Side-chain substitutions in a nanobody against a Halococcus restriction enzyme domain

The surface this nanobody covers is a stretch of strands, with neighbouring helices and loops, where hydrophobic side chains lie among charged ones. It belongs to the type I restriction enzyme R protein N-terminal domain-containing protein from Halococcus thailandensis. All binding effects here are judged from computed models of the complex, so neither the structures nor the outcomes are measurements.

Target: MNEKNVEFKIIQPLIEILGWDLYMDVESEYTVQVGSKRYRVDYALSVGEAPDIFVEAKSSSSNLNGEYQDQLTSYMHQTGTDWGLLTNGNRFQILKLNVESKLADNSVLAEFFIGDIEQEHLSLANSSD

Starting nanobody: QVQLQESGGGLVQAGGSLRLSCAASGSISSFNIMGWYRQAPGKQRELLASILSSGTTNYADSVKDRFTISRDNAKNTVYLQINSLKPEDTAVYYCNSLQLSRGRLPSDYWGQGTQVTVSS

Predicted starting complex, target first:
């Protein structure tokens, strides 16, 4: 599945299942300035005016390696965005900026798979959240 | 406000086993991911295992044959059974809880850690 199909068929439905409004809360192709270059993050989710969560999708054949993690982390640093989600549609990595970066630290906080999301979706539906 | 307290660490001989516990208190969301991490001196903190509120588990390849994560929701406690211990398993072991709610920002909480030392 190419990157765009991961976005449409997996990521956009997931964002809505998690309670975010694709129209009101989500900006696609969010521009980030890093040095003299401009980059785009697939989605930025916001509670207020500034982004709170970046979402980056890769093709389903991609390994979510340290280079992709570092790239998303650099976007988060430039904008003060505390949370990141890196995914290829099957594997999902939650990234958190370390506010106290006194130690070399891995920004990946949690990792899960698409099948785990289906289980948690059923759990959310059974709770009166 | 979630507080995590790890216990069960200590000194153990190679080939031995330990059961680590992580007791959670406070306002625990219905959708959460609890995990065990370890950090040896001079190394990055590594994710070992995680368990979702539904009971679904995930393991790092390096430990999936020796470590078992479980949870007791009635006690708000997560366990890590660590078997066939090797000297390279020596580290501080940390518990983490990631609290997720629909349409809200995630919140993460960490315990203080428990030392595991494996003698040869």
């Amino acid at each position: 599945m190419n990157e765009k199909n991961v976005e449409f068929k997996i990521i956009q439905p997931l964002i809505e299942i998690l309670g975010w409004d694709l129209y009101m809360d989500v900006e696609s192709e969010y521009t980030v300035q890093v040095g003299s270059k401009r980059y785009r993050v697939d989605y930025a989710l916001s509670v207020g005016e500034a982004p709170d969560i970046f979402v980056e999708a890769k093709s389903s054949s991609s390994n979510l390696n340290g280079e992709y993690q570092d790239q998303l982390t650099s976007y988060m640093h430039q904008t003060g965005t505390d949370w990141g989600l890196l995914t290829n549609g099957n594997r999902f990595q939650i990234l958190k900026l370390n506010v106290e970066s006194k130690l070399a630290d891995n920004s990946v906080l949690a990792e899960f798979f698409i099948g785990d999301i289906e289980q948690e979706h059923l759990s959310l539906a059974n709770s009166s959240d | 406000q979630v507080q995590l307290q790890e216990s069960g660490g200590g000194l153990v001989q190679a080939g031995g086993s330990l059961r680590l516990s992580c007791a959670a208190s406070g306002s625990i969301s219905s959708f959460n991911i609890m995990g065990w991490y370890r950090q040896a001196p001079g190394k990055q903190r590594e994710l070992l295992a995680s368990i979702l509120s539904s009971g679904t588990t995930n393991y790092a390849d390096s430990v999936k044959d020796r470590f078992t994560i479980s949870r007791d929701n009635a006690k708000n406690t997560v366990y890590l059974q660590i078997n066939s211990l090797k000297p390279e398993d020596t580290a501080v072991y940390y518990c983490n809880s990631l609290q997720l709610s629909r349409g809200r920002l995630p919140s993460d909480y960490w315990g203080q850690g428990t030392q595991v030392t494996v003698s040869s």

Numbering runs sequentially along each chain, with no antibody scheme. At the start, the binder's CDR1 and CDR2 lie against target Phe112, Asp116 and Glu120, while CDR3 reaches across Leu18, Trp20, Trp83 and Lys96. Each candidate is made from the best design so far, which I call the reference, and compared with it. Substitutions are always in the binder.

Under p.Ser50Thr/p.Ser107Arg, predicted affinity for the target goes up. In CDR2, Ser50 only grazes target Glu111, whereas Thr50 packs against Ala110, plausibly because its extra methyl fills a small gap. CDR3 position 107 hardly meets target Trp83 with either side chain. Binder Pro106 also gains contacts with target Ile53 and Trp83. Neither substitution is tested alone, so the credit goes to the pair, and this candidate becomes the reference.

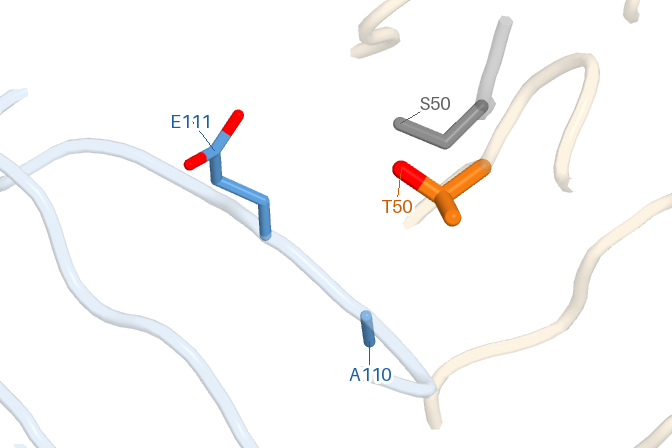
The p.Ser50Thr site beside target Ala110 and Glu111, with the old side chain gray, the new one orange and target residues blue. Here and below, any dashes link polar atoms that lie close in one sampled model; only those that persist from model to model count as bonds in the text.

With p.Phe31Tyr/p.Ser54Arg, modelled binding goes down. Phe31 in CDR1 lies against target Leu18 and Glu120, but Tyr31 touches Leu124 instead. In CDR2, Arg54 keeps the backbone hydrogen bond to target Glu120 and reaches Ser123, yet loses the serine's side-chain bond and forms no salt bridge in exchange. Either change could be responsible, and both are dropped.

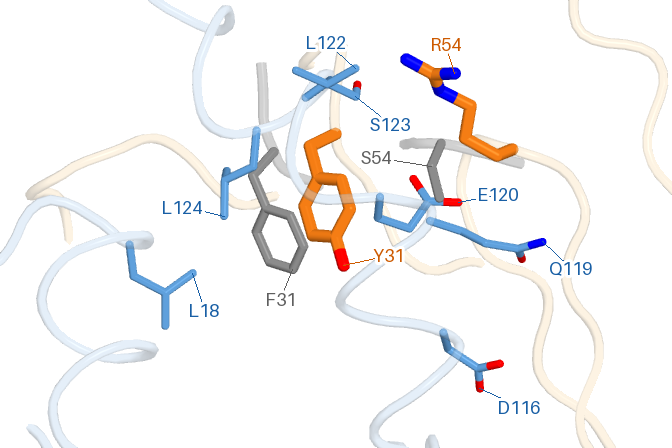
The p.Phe31Tyr/p.Ser54Arg sites with target residues including Leu18, Glu120, Ser123 and Leu124.

With p.Asp108Glu in place, the binder is predicted to underperform the reference. Asp108 in CDR3 forms a salt bridge with target Lys96 and rests against Trp83 and Leu109. Glutamate retains only the bridge. The binder shifts, and its Ser54 loses a hydrogen bond to target Glu120, suggesting that the extra methylene is awkward in this arrangement. The reference stays.

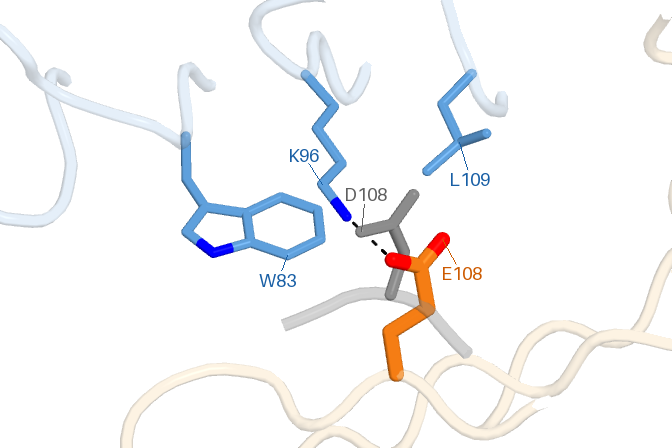
The p.Asp108Glu site with target Trp83, Lys96 and Leu109.

If p.Pro106Ile is made, binding is likely to be poorer. Both residues at this CDR3 position pack against target Ile53 and Trp83 and make a backbone hydrogen bond to Trp83, so the contacts don't explain the drop. Proline's ring may help hold the loop in shape, and it is retained.

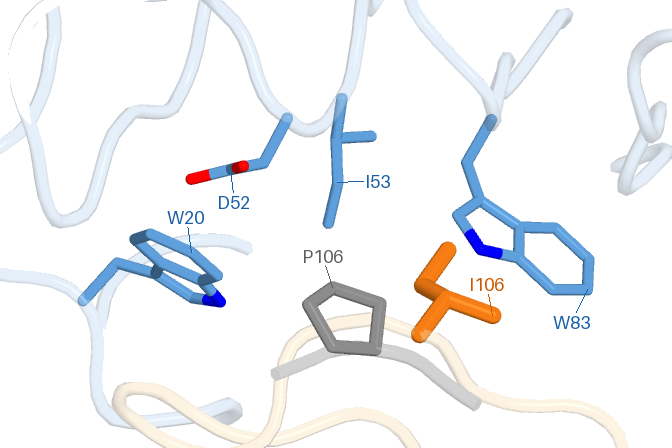
The p.Pro106Ile site with target Trp20, Asp52, Ile53 and Trp83.

Under p.Phe31Leu/p.Pro106Val, predicted affinity falls sharply. The model no longer places the binder reliably, so there are no new contacts to read. The pair removes an aromatic ring from beside target Leu18 and a rigid proline from beside Trp83. Their effects can't be separated, and neither is kept.

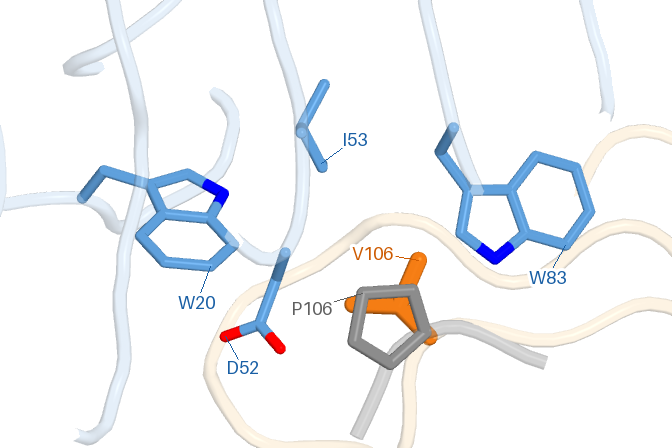
The p.Pro106Val site with target Trp20, Asp52, Ile53 and Trp83.

What happens to modelled binding with p.Ser54Trp is that it goes up. Serine's hydrogen bonds to target Glu120 give way to packing against Ile17, Ile114 and His121. Binder Asn58 also gains a hydrogen bond to the backbone of target Glu111. My inference is that burying an indole on this largely hydrophobic patch is worth more than the polar contacts it replaces. This is the new reference.

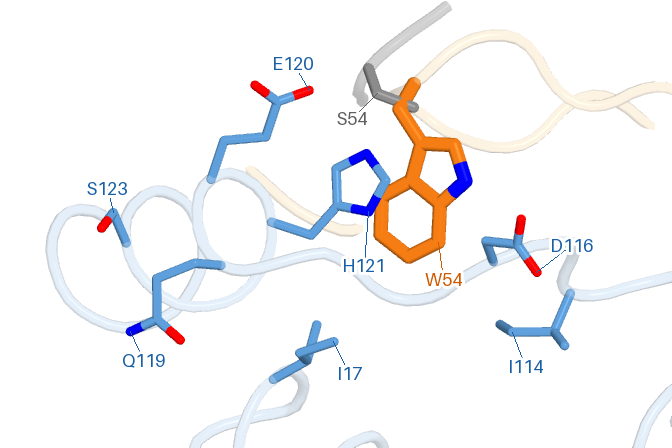
The p.Ser54Trp site with target residues including Ile17, Ile114, Glu120 and His121.

With p.Asp108Glu in place, now alongside Trp54, the binder is predicted to outperform the reference. Like aspartate here, glutamate keeps both the salt bridge to target Lys96 and the packing on Trp83, though it comes near the like-charged Glu100. Framework Trp110 gains contact with target Ser101, while binder Pro106 loses its backbone bond. Since the two backgrounds differ only at position 54, Trp54 may seat the binder so that the longer acid fits. A rejected substitution can deserve another look once the interface changes, and Glu108 joins the reference.

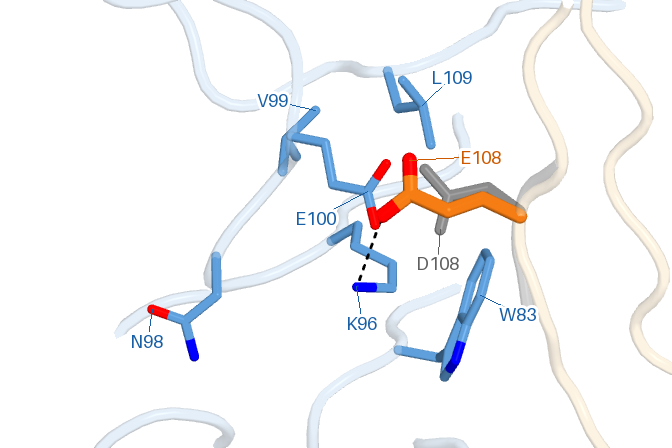
The p.Asp108Glu site with target residues including Trp83, Lys96 and Glu100.

If p.Trp54Asp is made, binding is likely to be much poorer. In the reference, Trp54 packs against target Ile114 and His121 and hydrogen-bonds to the Ile114 backbone. With aspartate, no dependable pose emerges. A small acid can't cover that patch and may be repelled by nearby target Asp116, so tryptophan stays.

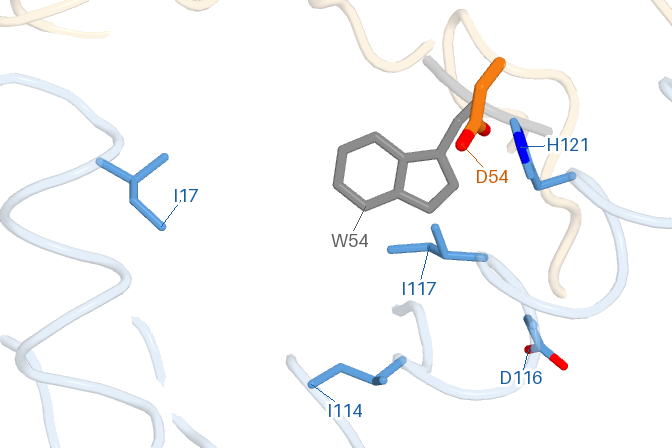
The p.Trp54Asp site with target residues including Ile114, Asp116 and His121.

Under p.Leu100Tyr, computed affinity drops steeply. In the current reference, CDR3 Leu100 nestles among target Leu18, Ile53 and Trp83, with a backbone hydrogen bond to Trp20. Tyrosine hydrogen-bonds to Leu18 and Trp20, but from a different pose that gives up Ile53 and Trp83. The ring is probably too bulky for the leucine's niche, and the candidate is discarded.

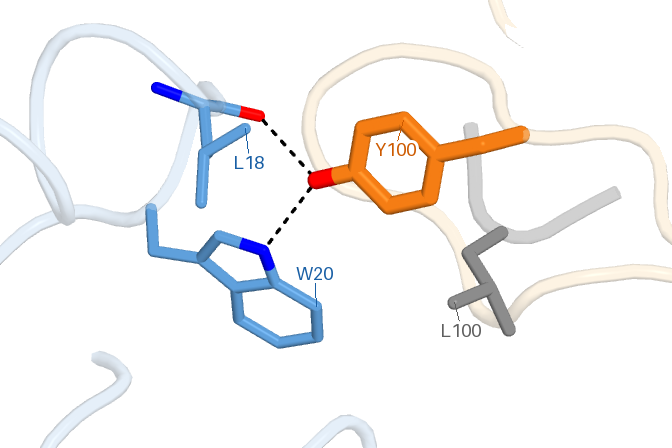
The p.Leu100Tyr site with target Leu18 and Trp20, the old binder laid onto the new pose.

With p.Ser101Trp, predicted binding goes a long way down. CDR3 Ser101 just brushes target Leu18 and Trp20, and tryptophan does no more than brush Leu18. Meanwhile the binder shifts, separating its Phe31 from target Ile17 and its Leu52 from Ile114. The bulk apparently disturbs the fit without finding anything to pack against, so serine remains.

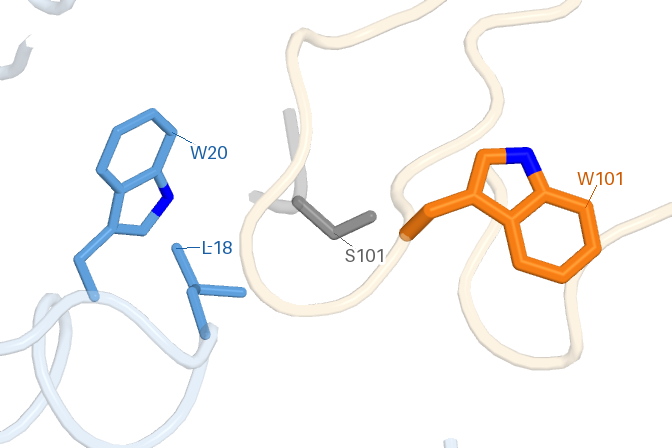
The p.Ser101Trp site with target Leu18 and Trp20.

With p.Arg102Ser in place, the binder is predicted to fall far short of the reference. Arg102 in CDR3 forms a salt bridge with target Asp25, lies against Trp20 and makes a backbone-to-backbone hydrogen bond with Leu18. Serine, short and uncharged, only skims Leu18 and Gly19. The pose moves and binder Ile33 leaves target Phe112, which suggests that arginine anchors more than its own loop. It stays.

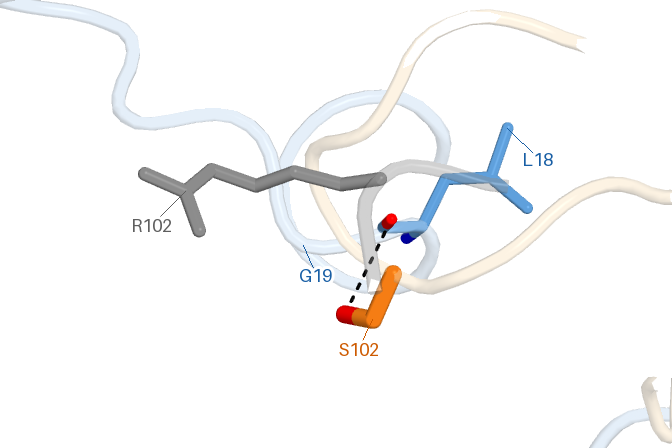
The p.Arg102Ser site with target Leu18 and Gly19, the old binder laid onto the new pose.

If p.Leu52Tyr is made, expect much poorer binding. CDR2 Leu52 sits against target Phe112 and Ile114, and with tyrosine the model finds no convincing placement for the binder. A long ring with a polar tip may simply not fit there. The reference is unchanged.

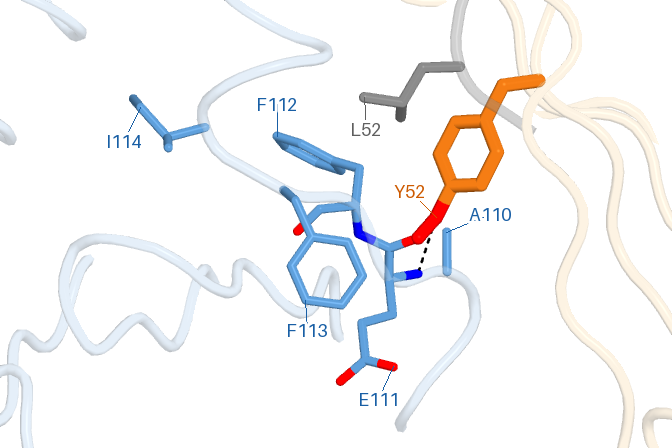
The p.Leu52Tyr site with target Ala110 through Ile114.

Under p.Leu98Lys/p.Ser101Tyr, predicted affinity goes down heavily. CDR3 Leu98 packs among target Trp83, Ile94 and Leu109. Lysine loses Ile94 and meets Lys96, bringing a positive charge to greasy surroundings beside another positive charge. Tyr101 scarcely reaches target Leu18, much like the earlier tryptophan, and the binder shifts. Both changes are plausible culprits, and neither is carried forward.

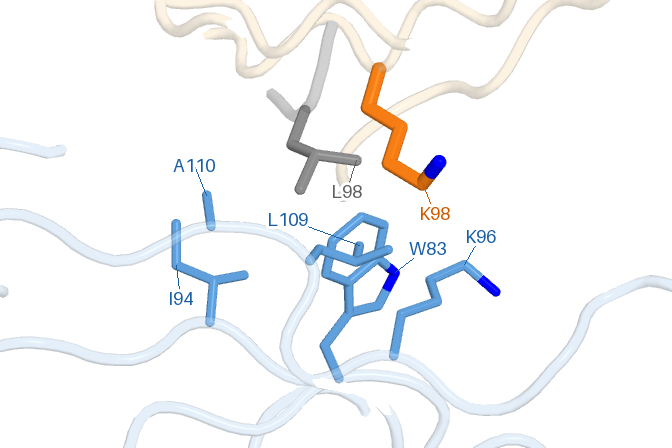
The p.Leu98Lys site with target residues including Trp83, Ile94, Lys96 and Leu109.

What happens to modelled binding with p.Ser30Thr/p.Leu100Phe is a large decline. CDR1 Ser30 hydrogen-bonds to target Asp129 through both backbone and side chain, while threonine instead touches Leu124. Phe100 holds no stable contact with the target, and the pose moves. That echoes the tyrosine result at position 100, although Thr30 may share the blame. The pair is rejected.

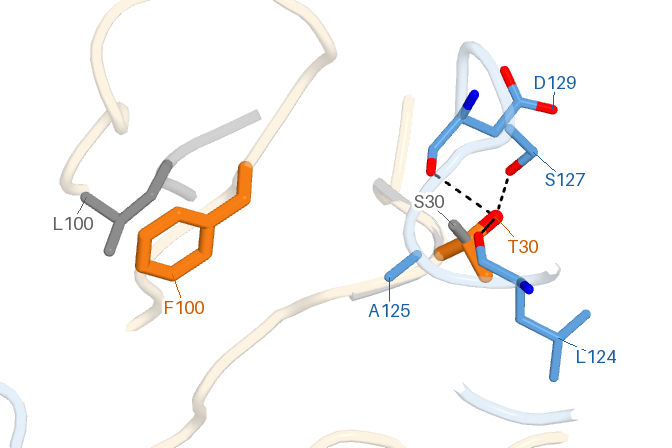
The p.Ser30Thr/p.Leu100Phe sites with target residues including Leu124 and Asp129, the old binder laid onto the new pose.

With p.Phe31Met in place, the binder is predicted to underperform the reference by a wide margin. Phe31 now covers target Leu14, Ile17 and Leu18. Methionine keeps only Ile17 of these and adds Leu124, while binder Thr50 and Asn58 lose their hydrogen bonds to the target Glu111 backbone. Being hydrophobic seems insufficient here, and the flat ring's shape probably matters. Phenylalanine stays.

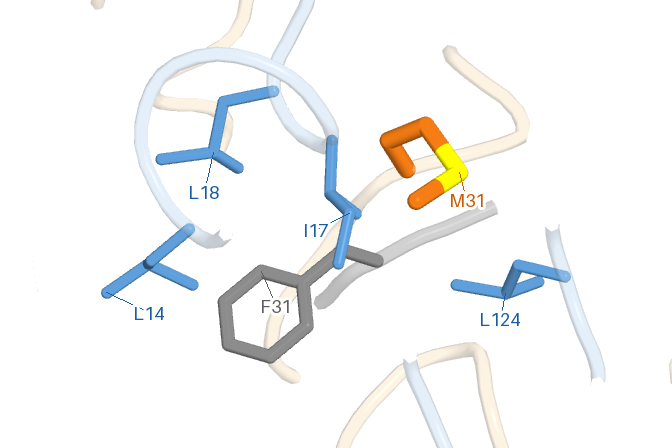
The p.Phe31Met site with target Leu14, Ile17, Leu18 and Leu124.

If p.Arg102Glu is made, binding is likely to be far poorer. Glutamate keeps none of arginine's contacts with target Leu18, Trp20 and Asp25, and the binder shifts. Repulsion from Asp25 may contribute, but neutral serine also fares badly, so losing arginine could be explanation enough. The reference stands.

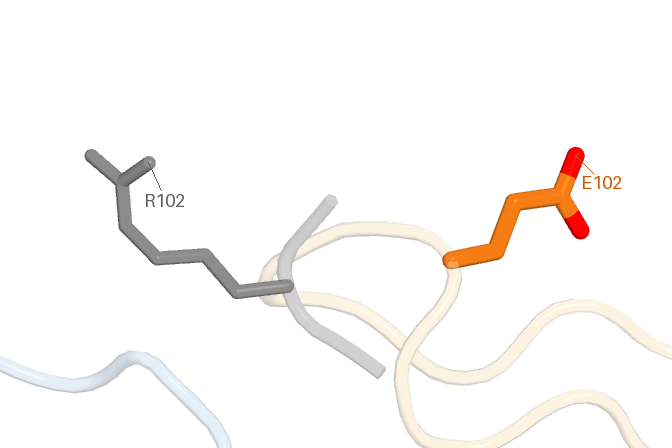
The p.Arg102Glu site, the old binder laid onto the new pose, with no target residue near enough to draw.

Under p.Leu52Ile, predicted affinity goes up. Isoleucine packs against the same target Phe112 and Ile114 as leucine, and binder Phe31 and Thr56 now reach Ile114 too. Moving the branch point without adding bulk may let the neighbours close in. The substitution is kept.

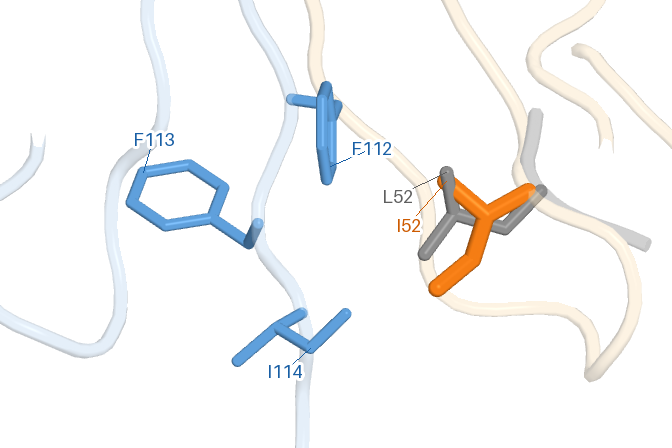
The p.Leu52Ile site with target Phe112, Phe113 and Ile114.

That candidate is the best overall, carrying p.Ser50Thr/p.Leu52Ile/p.Ser54Trp/p.Ser107Arg/p.Asp108Glu. Its predicted binding is far better than the starting nanobody's, and the interface is modelled with confidence.

Final nanobody: QVQLQESGGGLVQAGGSLRLSCAASGSISSFNIMGWYRQAPGKQRELLATIISWGTTNYADSVKDRFTISRDNAKNTVYLQINSLKPEDTAVYYCNSLQLSRGRLPREYWGQGTQVTVSS

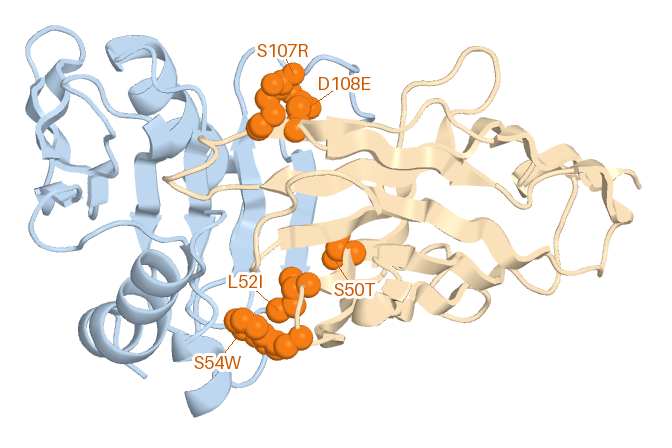
The whole final complex, target pale blue and binder pale orange, with side chains that differ from the start as orange spheres.

The predictions favor a binder that covers two hydrophobic areas on this target. Around target Ile17, Phe112, Ile114 and His121, they favor phenylalanine at binder position 31, a compact branched isoleucine at 52 and a broad indole at 54. Around target Ile53, Trp83 and Ile94, they favor keeping the binder's aliphatic Leu98 and Leu100 and its rigid Pro106.

At the edges, the models favor arginine at binder position 102 facing target Asp25, and an acid at 108 facing Lys96, with glutamate preferred once Trp54 is present. Binder Tyr37, Thr50 and Asn58 supply hydrogen bonds to the target backbone at Leu109 and Glu111. Going by these predictions, avoid aromatic bulk at binder positions 52, 100 and 101, an acid at 54, and giving up either the Phe31 ring or Arg102.